# Fitting an antibody to an acyl carrier protein

The surface this antibody covers is mostly helical, with greasy side chains lying among acidic and polar ones. It belongs to an acyl carrier protein from an uncultured Campylobacter species, and the binder is an Fv. Every structure and binding effect described here is computed, not measured.

Target: MKVKVEDILELIKETGVLVDVNTLKSDKILSDQGIDSLDIANIFLNIQEKYDVVIPIEKTQELNSIDKILDYIN

Starting binder: VH: QVQLVQSGAEVKKPGSSVKVSCKASGYSLSNFVIHWVRQAPGQGLEWMGVILPIFGSTDYNQRFKGRVTITADESTSTAYMELSSLRSEDTAVYYCARGEFLGSYINYWGQGTLVTVSS VL: DIVMTQTPLSLSVTPGQPASISCRSSRSFVSRLQLRRLHWYLQKPGQSPQLLIYKGSKRNIGVPDRFSGSGSGTDFTLKISRVEAEDVGVYYCSQSLHTLVTFGQGTKLEIK

This is the structural model for those sequences.
Amino acid sequence: MKVKVEDILELIKETGVLVDVNTLKSDKILSDQGIDSLDIANIFLNIQEKYDVVIPIEKTQELNSIDKILDYIN
Amino acid sequence: QVQLVQSGAEVKKPGSSVKVSCKASGYSLSNFVIHWVRQAPGQGLEWMGVILPIFGSTDYNQRFKGRVTITADESTSTAYMELSSLRSEDTAVYYCARGEFLGSYINYWGQGTLVTVSS
Amino acid sequence: DIVMTQTPLSLSVTPGQPASISCRSSRSFVSRLQLRRLHWYLQKPGQSPQLLIYKGSKRNIGVPDRFSGSGSGTDFTLKISRVEAEDVGVYYCSQSLHTLVTFGQGTKLEIK
């Protein structure tokens, strides 16, 4: 089953970020959209646990948008 | 084996600053997060803040924001916590502690550094 | 701030008997992912704190299986099925739901 943008937006909302997730663009860098580095780390942790995937620490700077995260996990 | 070795005890006057160091042996700081936690005599644990070296970012407990600065030197594998405008109630043991980058818990603690603020 | 409230603050237990420590959060942990943000630490006398239980219920390396963690919503519990002399110290729960980490006020466990 393929993970969609909406699934990642819901996961970001569950992380409890301050940004309204409805304003997020899937092709834009998350940190440029008001999501700070600690929130990004928590988002990656939640992705690993929800989708049972491993995100190596060296990949975390590369996977800096929803679209790039989806490309990695699908 | 992970070891976090902190700088020695300090006695400070009110209004001054203190900078505590925390050297990680055997590992690069960029792979982990470093927390700072303090404990006043006979009291519980109080989280002060964290540095995520891979992102070059910090976050602070709002109670200390403006007085605390956390930094890291990757070349020496050393993290630092500086607390300014010291008051007598800042007398405490200050711990550095390592968390996993993609983990929300603290799994290794330094030995602690006693900072005494007295007039 | 998320406030973590521990009860009891002090506990005296006969060796071999069970012990239970409660931790209540001012904010509900509403999802399975959020439940993994609750942790327990033990500070033995004269020592630095050490990780005991992480991600709600996982035991750290070297932690005996007589320790267990559970809970949901706002209520979390650390249980020791059979207290031993080496278990003395102060137990702290901790939350890390967001960037701010907070600890409970601690529960001192003593042997009577």

Binder residues are labelled HC (heavy chain) or LC (light chain) and numbered sequentially along each chain. Unlabelled residues are the target's. Each design is compared with the parent, the best design so far.

At the start, the HC loops cover L38, A41, F44 and I57, while the LC loops reach E14, N46 and E49.

## CDR-H3 and the helical face

For the design with HC L102W, HC S104G and LC R36H, predicted affinity holds about steady. The larger tryptophan in CDR-H3 keeps leucine's contacts with A41 and F44 and adds L45, Q48 and I57. Position HC 104 is marginal before and after, while the histidine in CDR-L1 gives up arginine's salt bridge to E49. Gains and losses may cancel, and the parent stays.

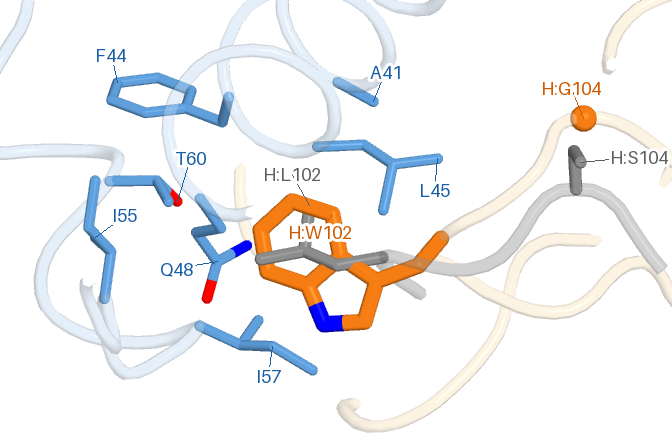
HC L102W and HC S104G near A41, F44, L45 and I57, with old side chains gray, new ones orange and target residues blue. Here and below, any dashes link polar atoms that lie close in one sampled model; the text counts only contacts that most of the models share.

## Around D39, E49 and I57

Set against the parent, HC F55L, HC S57G and LC H98R are predicted to outperform it. In CDR-L3, histidine rested against G16, whereas the longer, positive arginine reaches L18 and forms a salt bridge with D39. In CDR-H2, leucine keeps S37 but drops phenylalanine's contacts with I40 and Q61, and glycine hydrogen-bonds to S37 through the backbone. The new charge pair is a plausible cause, though nothing isolates it. All three mutations carry forward.

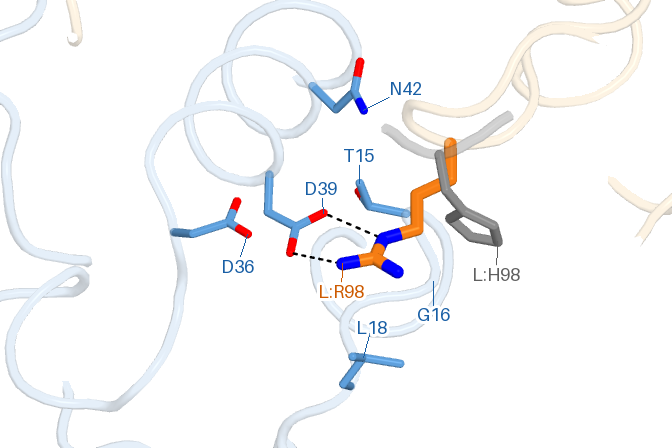
LC H98R beside G16, L18 and D39.

Given LC R36N, we would expect weaker binding. Asparagine still touches E49 but, being neutral, cannot form a salt bridge. That loss probably matters, although the earlier histidine design absorbed it, perhaps helped by its other mutations.

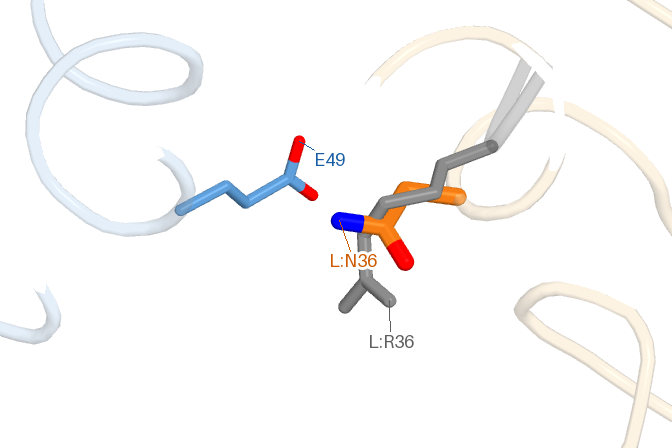
LC R36N next to E49.

As a result of HC N31D, predicted affinity is neither clearly gained nor lost. This CDR-H1 asparagine lies against I57, and aspartate only grazes it. The contact seems to count for little, and the parent is unchanged.

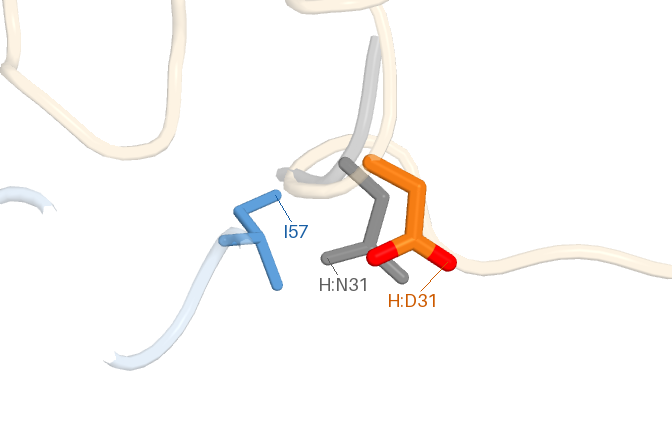
HC N31D next to I57.

If you make HC G57Y, LC R37W and LC R98I, predicted binding drops sharply. No reliable pose emerges, so the new contacts are unknown. In the parent, the glycine bonds to S37 and the arginines pair with E49 and D39, respectively. Removing both charges while adding bulk may be too much for this acidic surface.

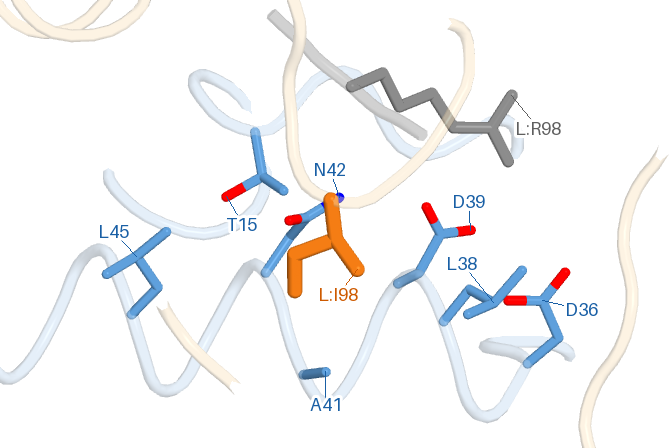
LC R98I laid onto the parent's pose, near L38, D39 and N42.

For the LC R36K design, predicted affinity declines. Lysine keeps the positive charge and hydrogen-bonds to the E49 backbone, but the salt bridge disappears. LC R32 also picks up E14 while coming close to the like-charged K50. Charge alone seems insufficient here, and arginine's reach and forked tip may suit E49 better.

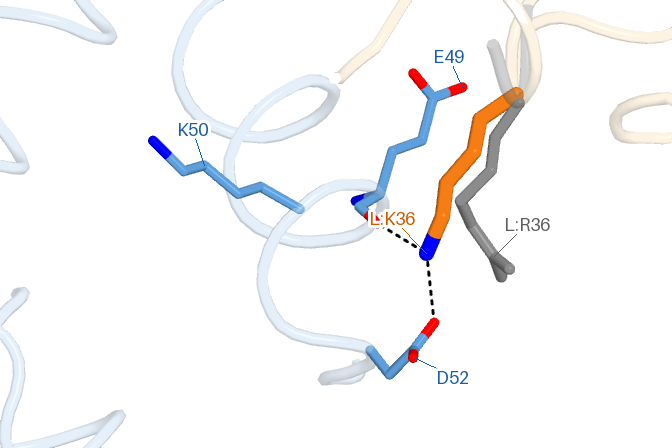
LC R36K near E49, K50 and D52, with the parent laid onto the new pose.

## The central helix and its flanks

With HC G103V, LC T99L and LC V101Y, the design is predicted to beat its parent. In CDR-L3, threonine touched L38, while leucine settles against N42 and L45, giving the latter a nonpolar partner. HC 103 still only brushes L45, and LC 101 has no lasting contact in either form. Nearby, HC L102 gains I55 and a backbone hydrogen bond to Q48. Better packing along the helix may explain the result, and the trio joins the parent.

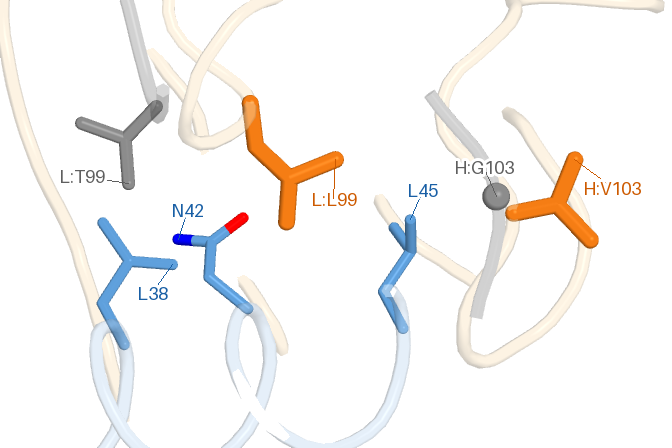
LC T99L and HC G103V near L38, N42 and L45, with the previous parent laid onto the new pose.

Given HC L52N, HC L55Y and LC R32Y, expected binding is much diminished. Both CDR-H2 leucines lay against A41. Now asparagine finds no stable partner, and tyrosine rests on S37. In CDR-L1, the other tyrosine loses arginine's hydrogen bond to the E49 backbone. Uncovering A41 could be costly, but the effects cannot be separated.

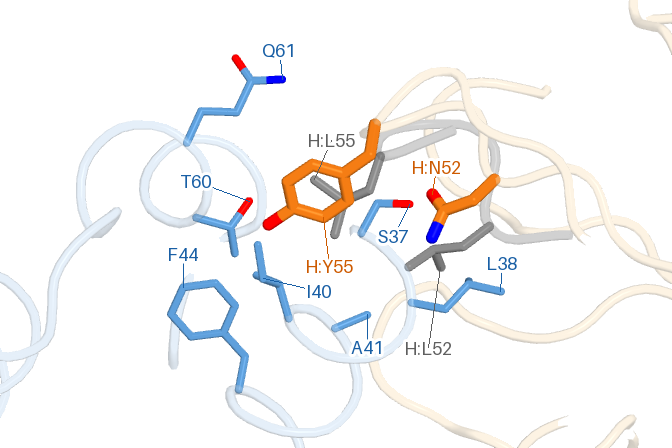
HC L55Y and HC L52N near S37, L38 and A41.

## CDR-L1 and CDR-H3 across the interface

HC F101L, LC L33I and LC R37L together cost a great deal of predicted affinity. The smaller CDR-H3 residue keeps I57 but loses T60. LC L33 had nestled among E14, N46, E49 and K50, yet isoleucine holds none of them steadily. Leucine at LC 37 cannot replace arginine's hydrogen bond to N46 or its salt bridge to E49, so CDR-L1 appears to lose much of its grip.

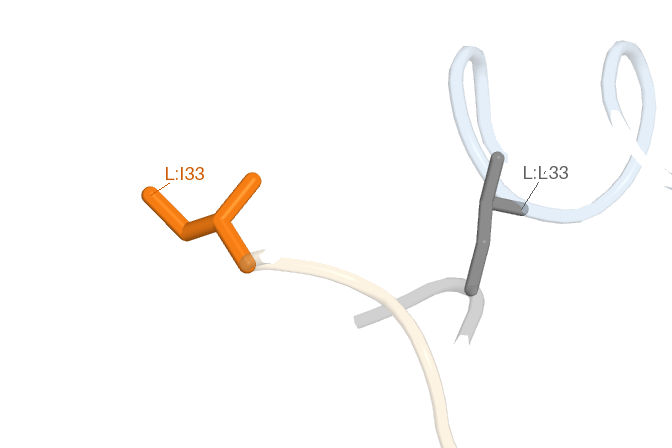
LC L33I, with the parent laid onto the new pose.

Make HC T58A, LC R32I and LC L33F, and modelled binding goes down steeply. The CDR-H2 position hardly meets L38 either way. Isoleucine loses the bond to the E49 backbone, and phenylalanine retains N46 and E49 but not E14 or K50. This suggests that the CDR-L1 site needs a particular shape as well as a greasy side chain.

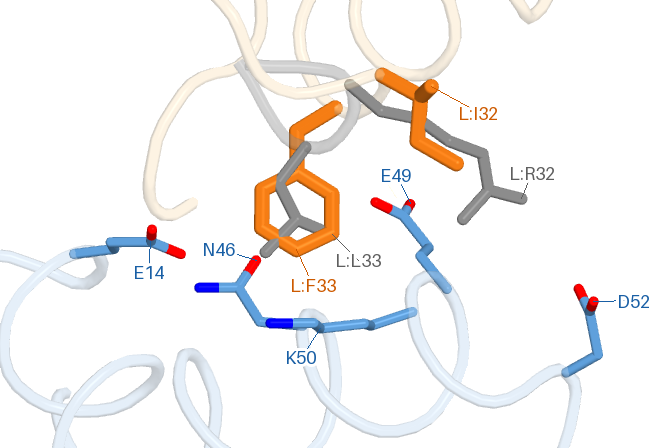
LC L33F and LC R32I near E14, N46, E49 and K50.

## The CDR3 loops and their neighbors

For the design with HC L102I, HC V103I and LC R98S, predicted affinity falls a long way. Isoleucine at HC 102 keeps F44 and Q48 and adds L45, but loses A41, I55 and the backbone bond to Q48. HC 103 remains peripheral. The short, neutral serine gives up arginine's contact with G16, salt bridge to D39 and backbone bond to N42. Either set of losses could be responsible.

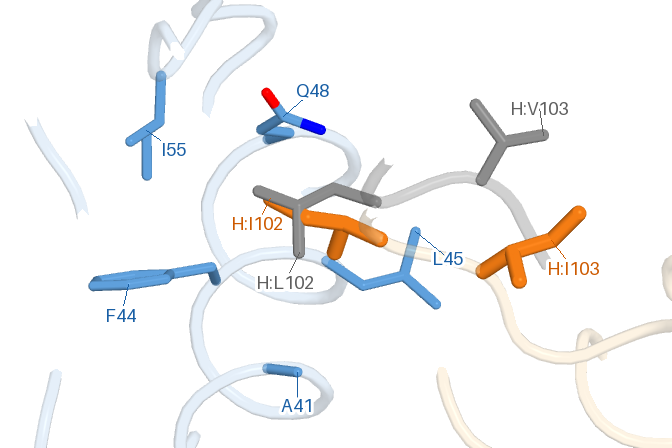
HC L102I and HC V103I near A41, F44, L45, Q48 and I55.

Compared with the parent, HC D59N, HC S104Y and LC R98Y are predicted to underperform by a wide margin. The HC positions keep their partners, L38 and L45 respectively. The LC tyrosine lies against T15 and G16, leaving the D39 and N42 bonds unmade. Each design that replaces this arginine ranks far lower, which suggests it matters, though it is never changed alone.

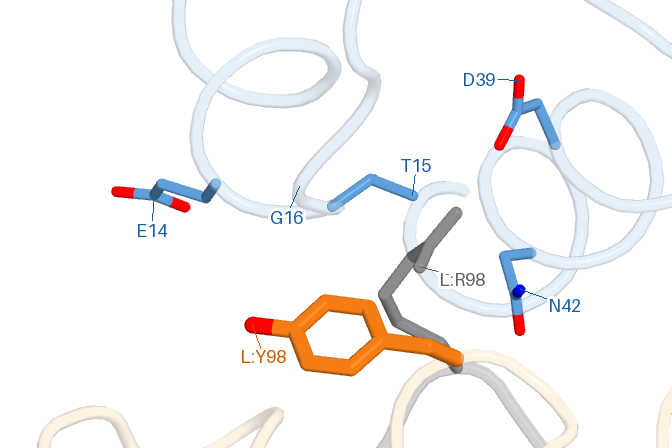
LC R98Y near T15, G16, D39 and N42.

Given LC L33D, the expected binding is far weaker. Aspartate keeps none of leucine's contacts with E14, N46, E49 and K50, and the salt bridge from LC K55 to E49 also goes. This single mutation shows how sensitive the position is. A likely reason is that it trades nonpolar packing for a negative charge between two glutamates.

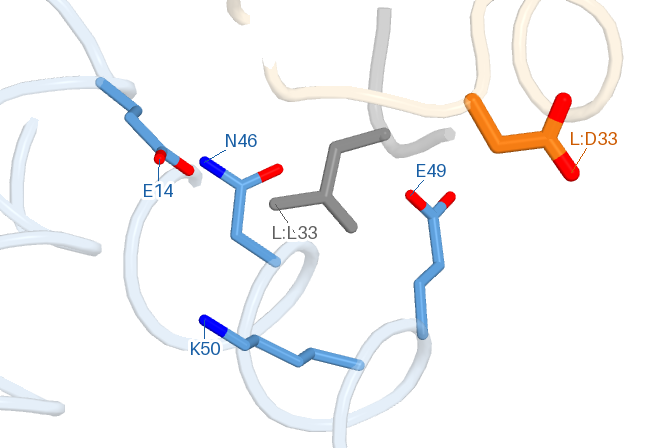
LC L33D near E14, N46, E49 and K50.

As a result of HC F101V, HC L102P and LC R37Y, much predicted affinity is lost. The complex cannot be placed with confidence, so any explanation rests on the parent's contacts. Valine has less reach than the phenylalanine covering I57 and T60. Proline may distort the loop where leucine meets F44 and Q48, and tyrosine lacks a charge for E49.

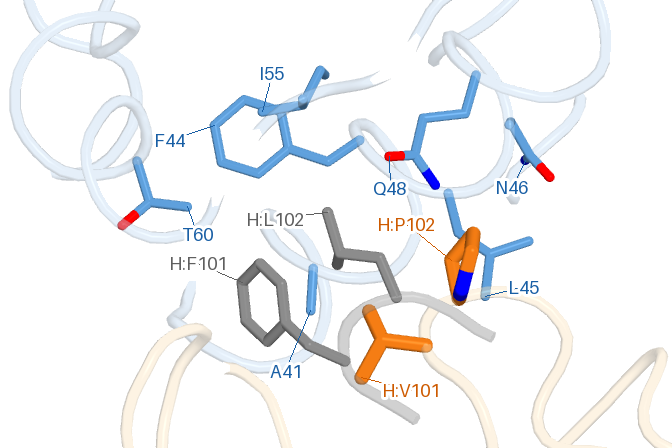
HC L102P and HC F101V laid onto the parent's pose, near F44, Q48, I55 and T60.

If you make HC S104P, predicted binding goes up. Serine and proline both touch L45. Elsewhere, HC V50 and HC L52 gain L38, while HC L52 leaves A41 and LC R37 loses its salt bridge to E49. The contacts alone don't explain the gain, but proline's nonpolar ring may suit L45 and steady CDR-H3. The mutation is kept.

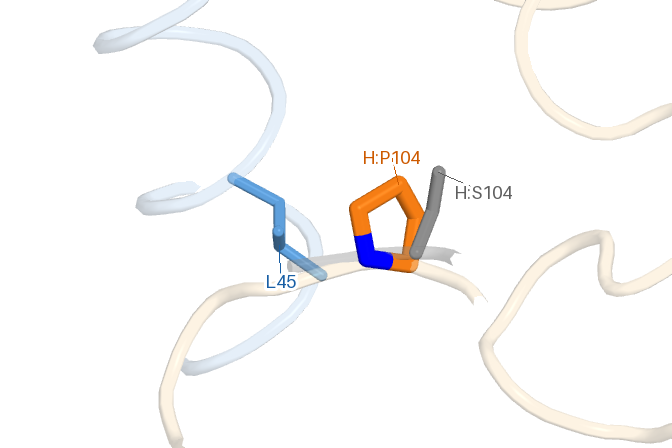
HC S104P next to L45.

## The whole interface

The best design overall carries HC F55L, S57G, G103V and S104P, plus LC H98R, T99L and V101Y. Its pose is confidently modelled, and it is predicted to bind far better than the starting antibody.

Final binder: VH: QVQLVQSGAEVKKPGSSVKVSCKASGYSLSNFVIHWVRQAPGQGLEWMGVILPILGGTDYNQRFKGRVTITADESTSTAYMELSSLRSEDTAVYYCARGEFLVPYINYWGQGTLVTVSS VL: DIVMTQTPLSLSVTPGQPASISCRSSRSFVSRLQLRRLHWYLQKPGQSPQLLIYKGSKRNIGVPDRFSGSGSGTDFTLKISRVEAEDVGVYYCSQSLRLLYTFGQGTKLEIK

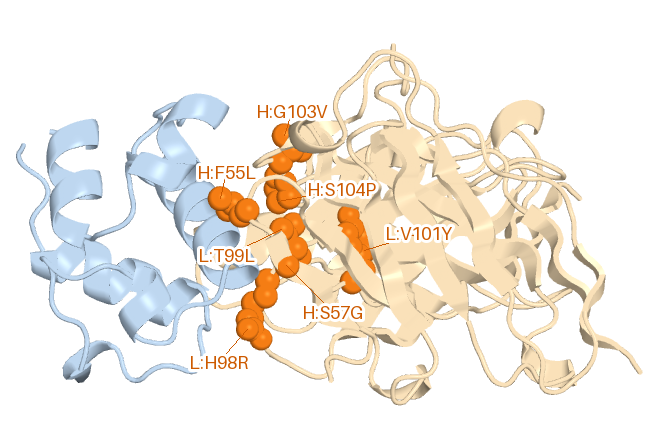
The final complex, with the target pale blue, the binder pale orange and side chains that differ from the start as orange spheres.

The predictions favor nonpolar side chains over the target's greasy patch. HC V50, L52 and L55 cover L38 and A41, HC F101 covers I57 and T60, and HC L102 reaches A41, F44 and I55. HC P104 and LC L99 meet L45.

On the polar side, they favor arginine at LC 36 for E49 and at LC 98 for D39. LC R32 and R37 supply hydrogen bonds, and leucine at LC 33 fits among E14, N46, E49 and K50.

The clearest things to avoid, each modelled alone, are aspartate at LC 33 and asparagine or lysine at LC 36. Evidence from combined mutations also argues against replacing LC R32, R37 or R98 with neutral residues, or shrinking HC F101.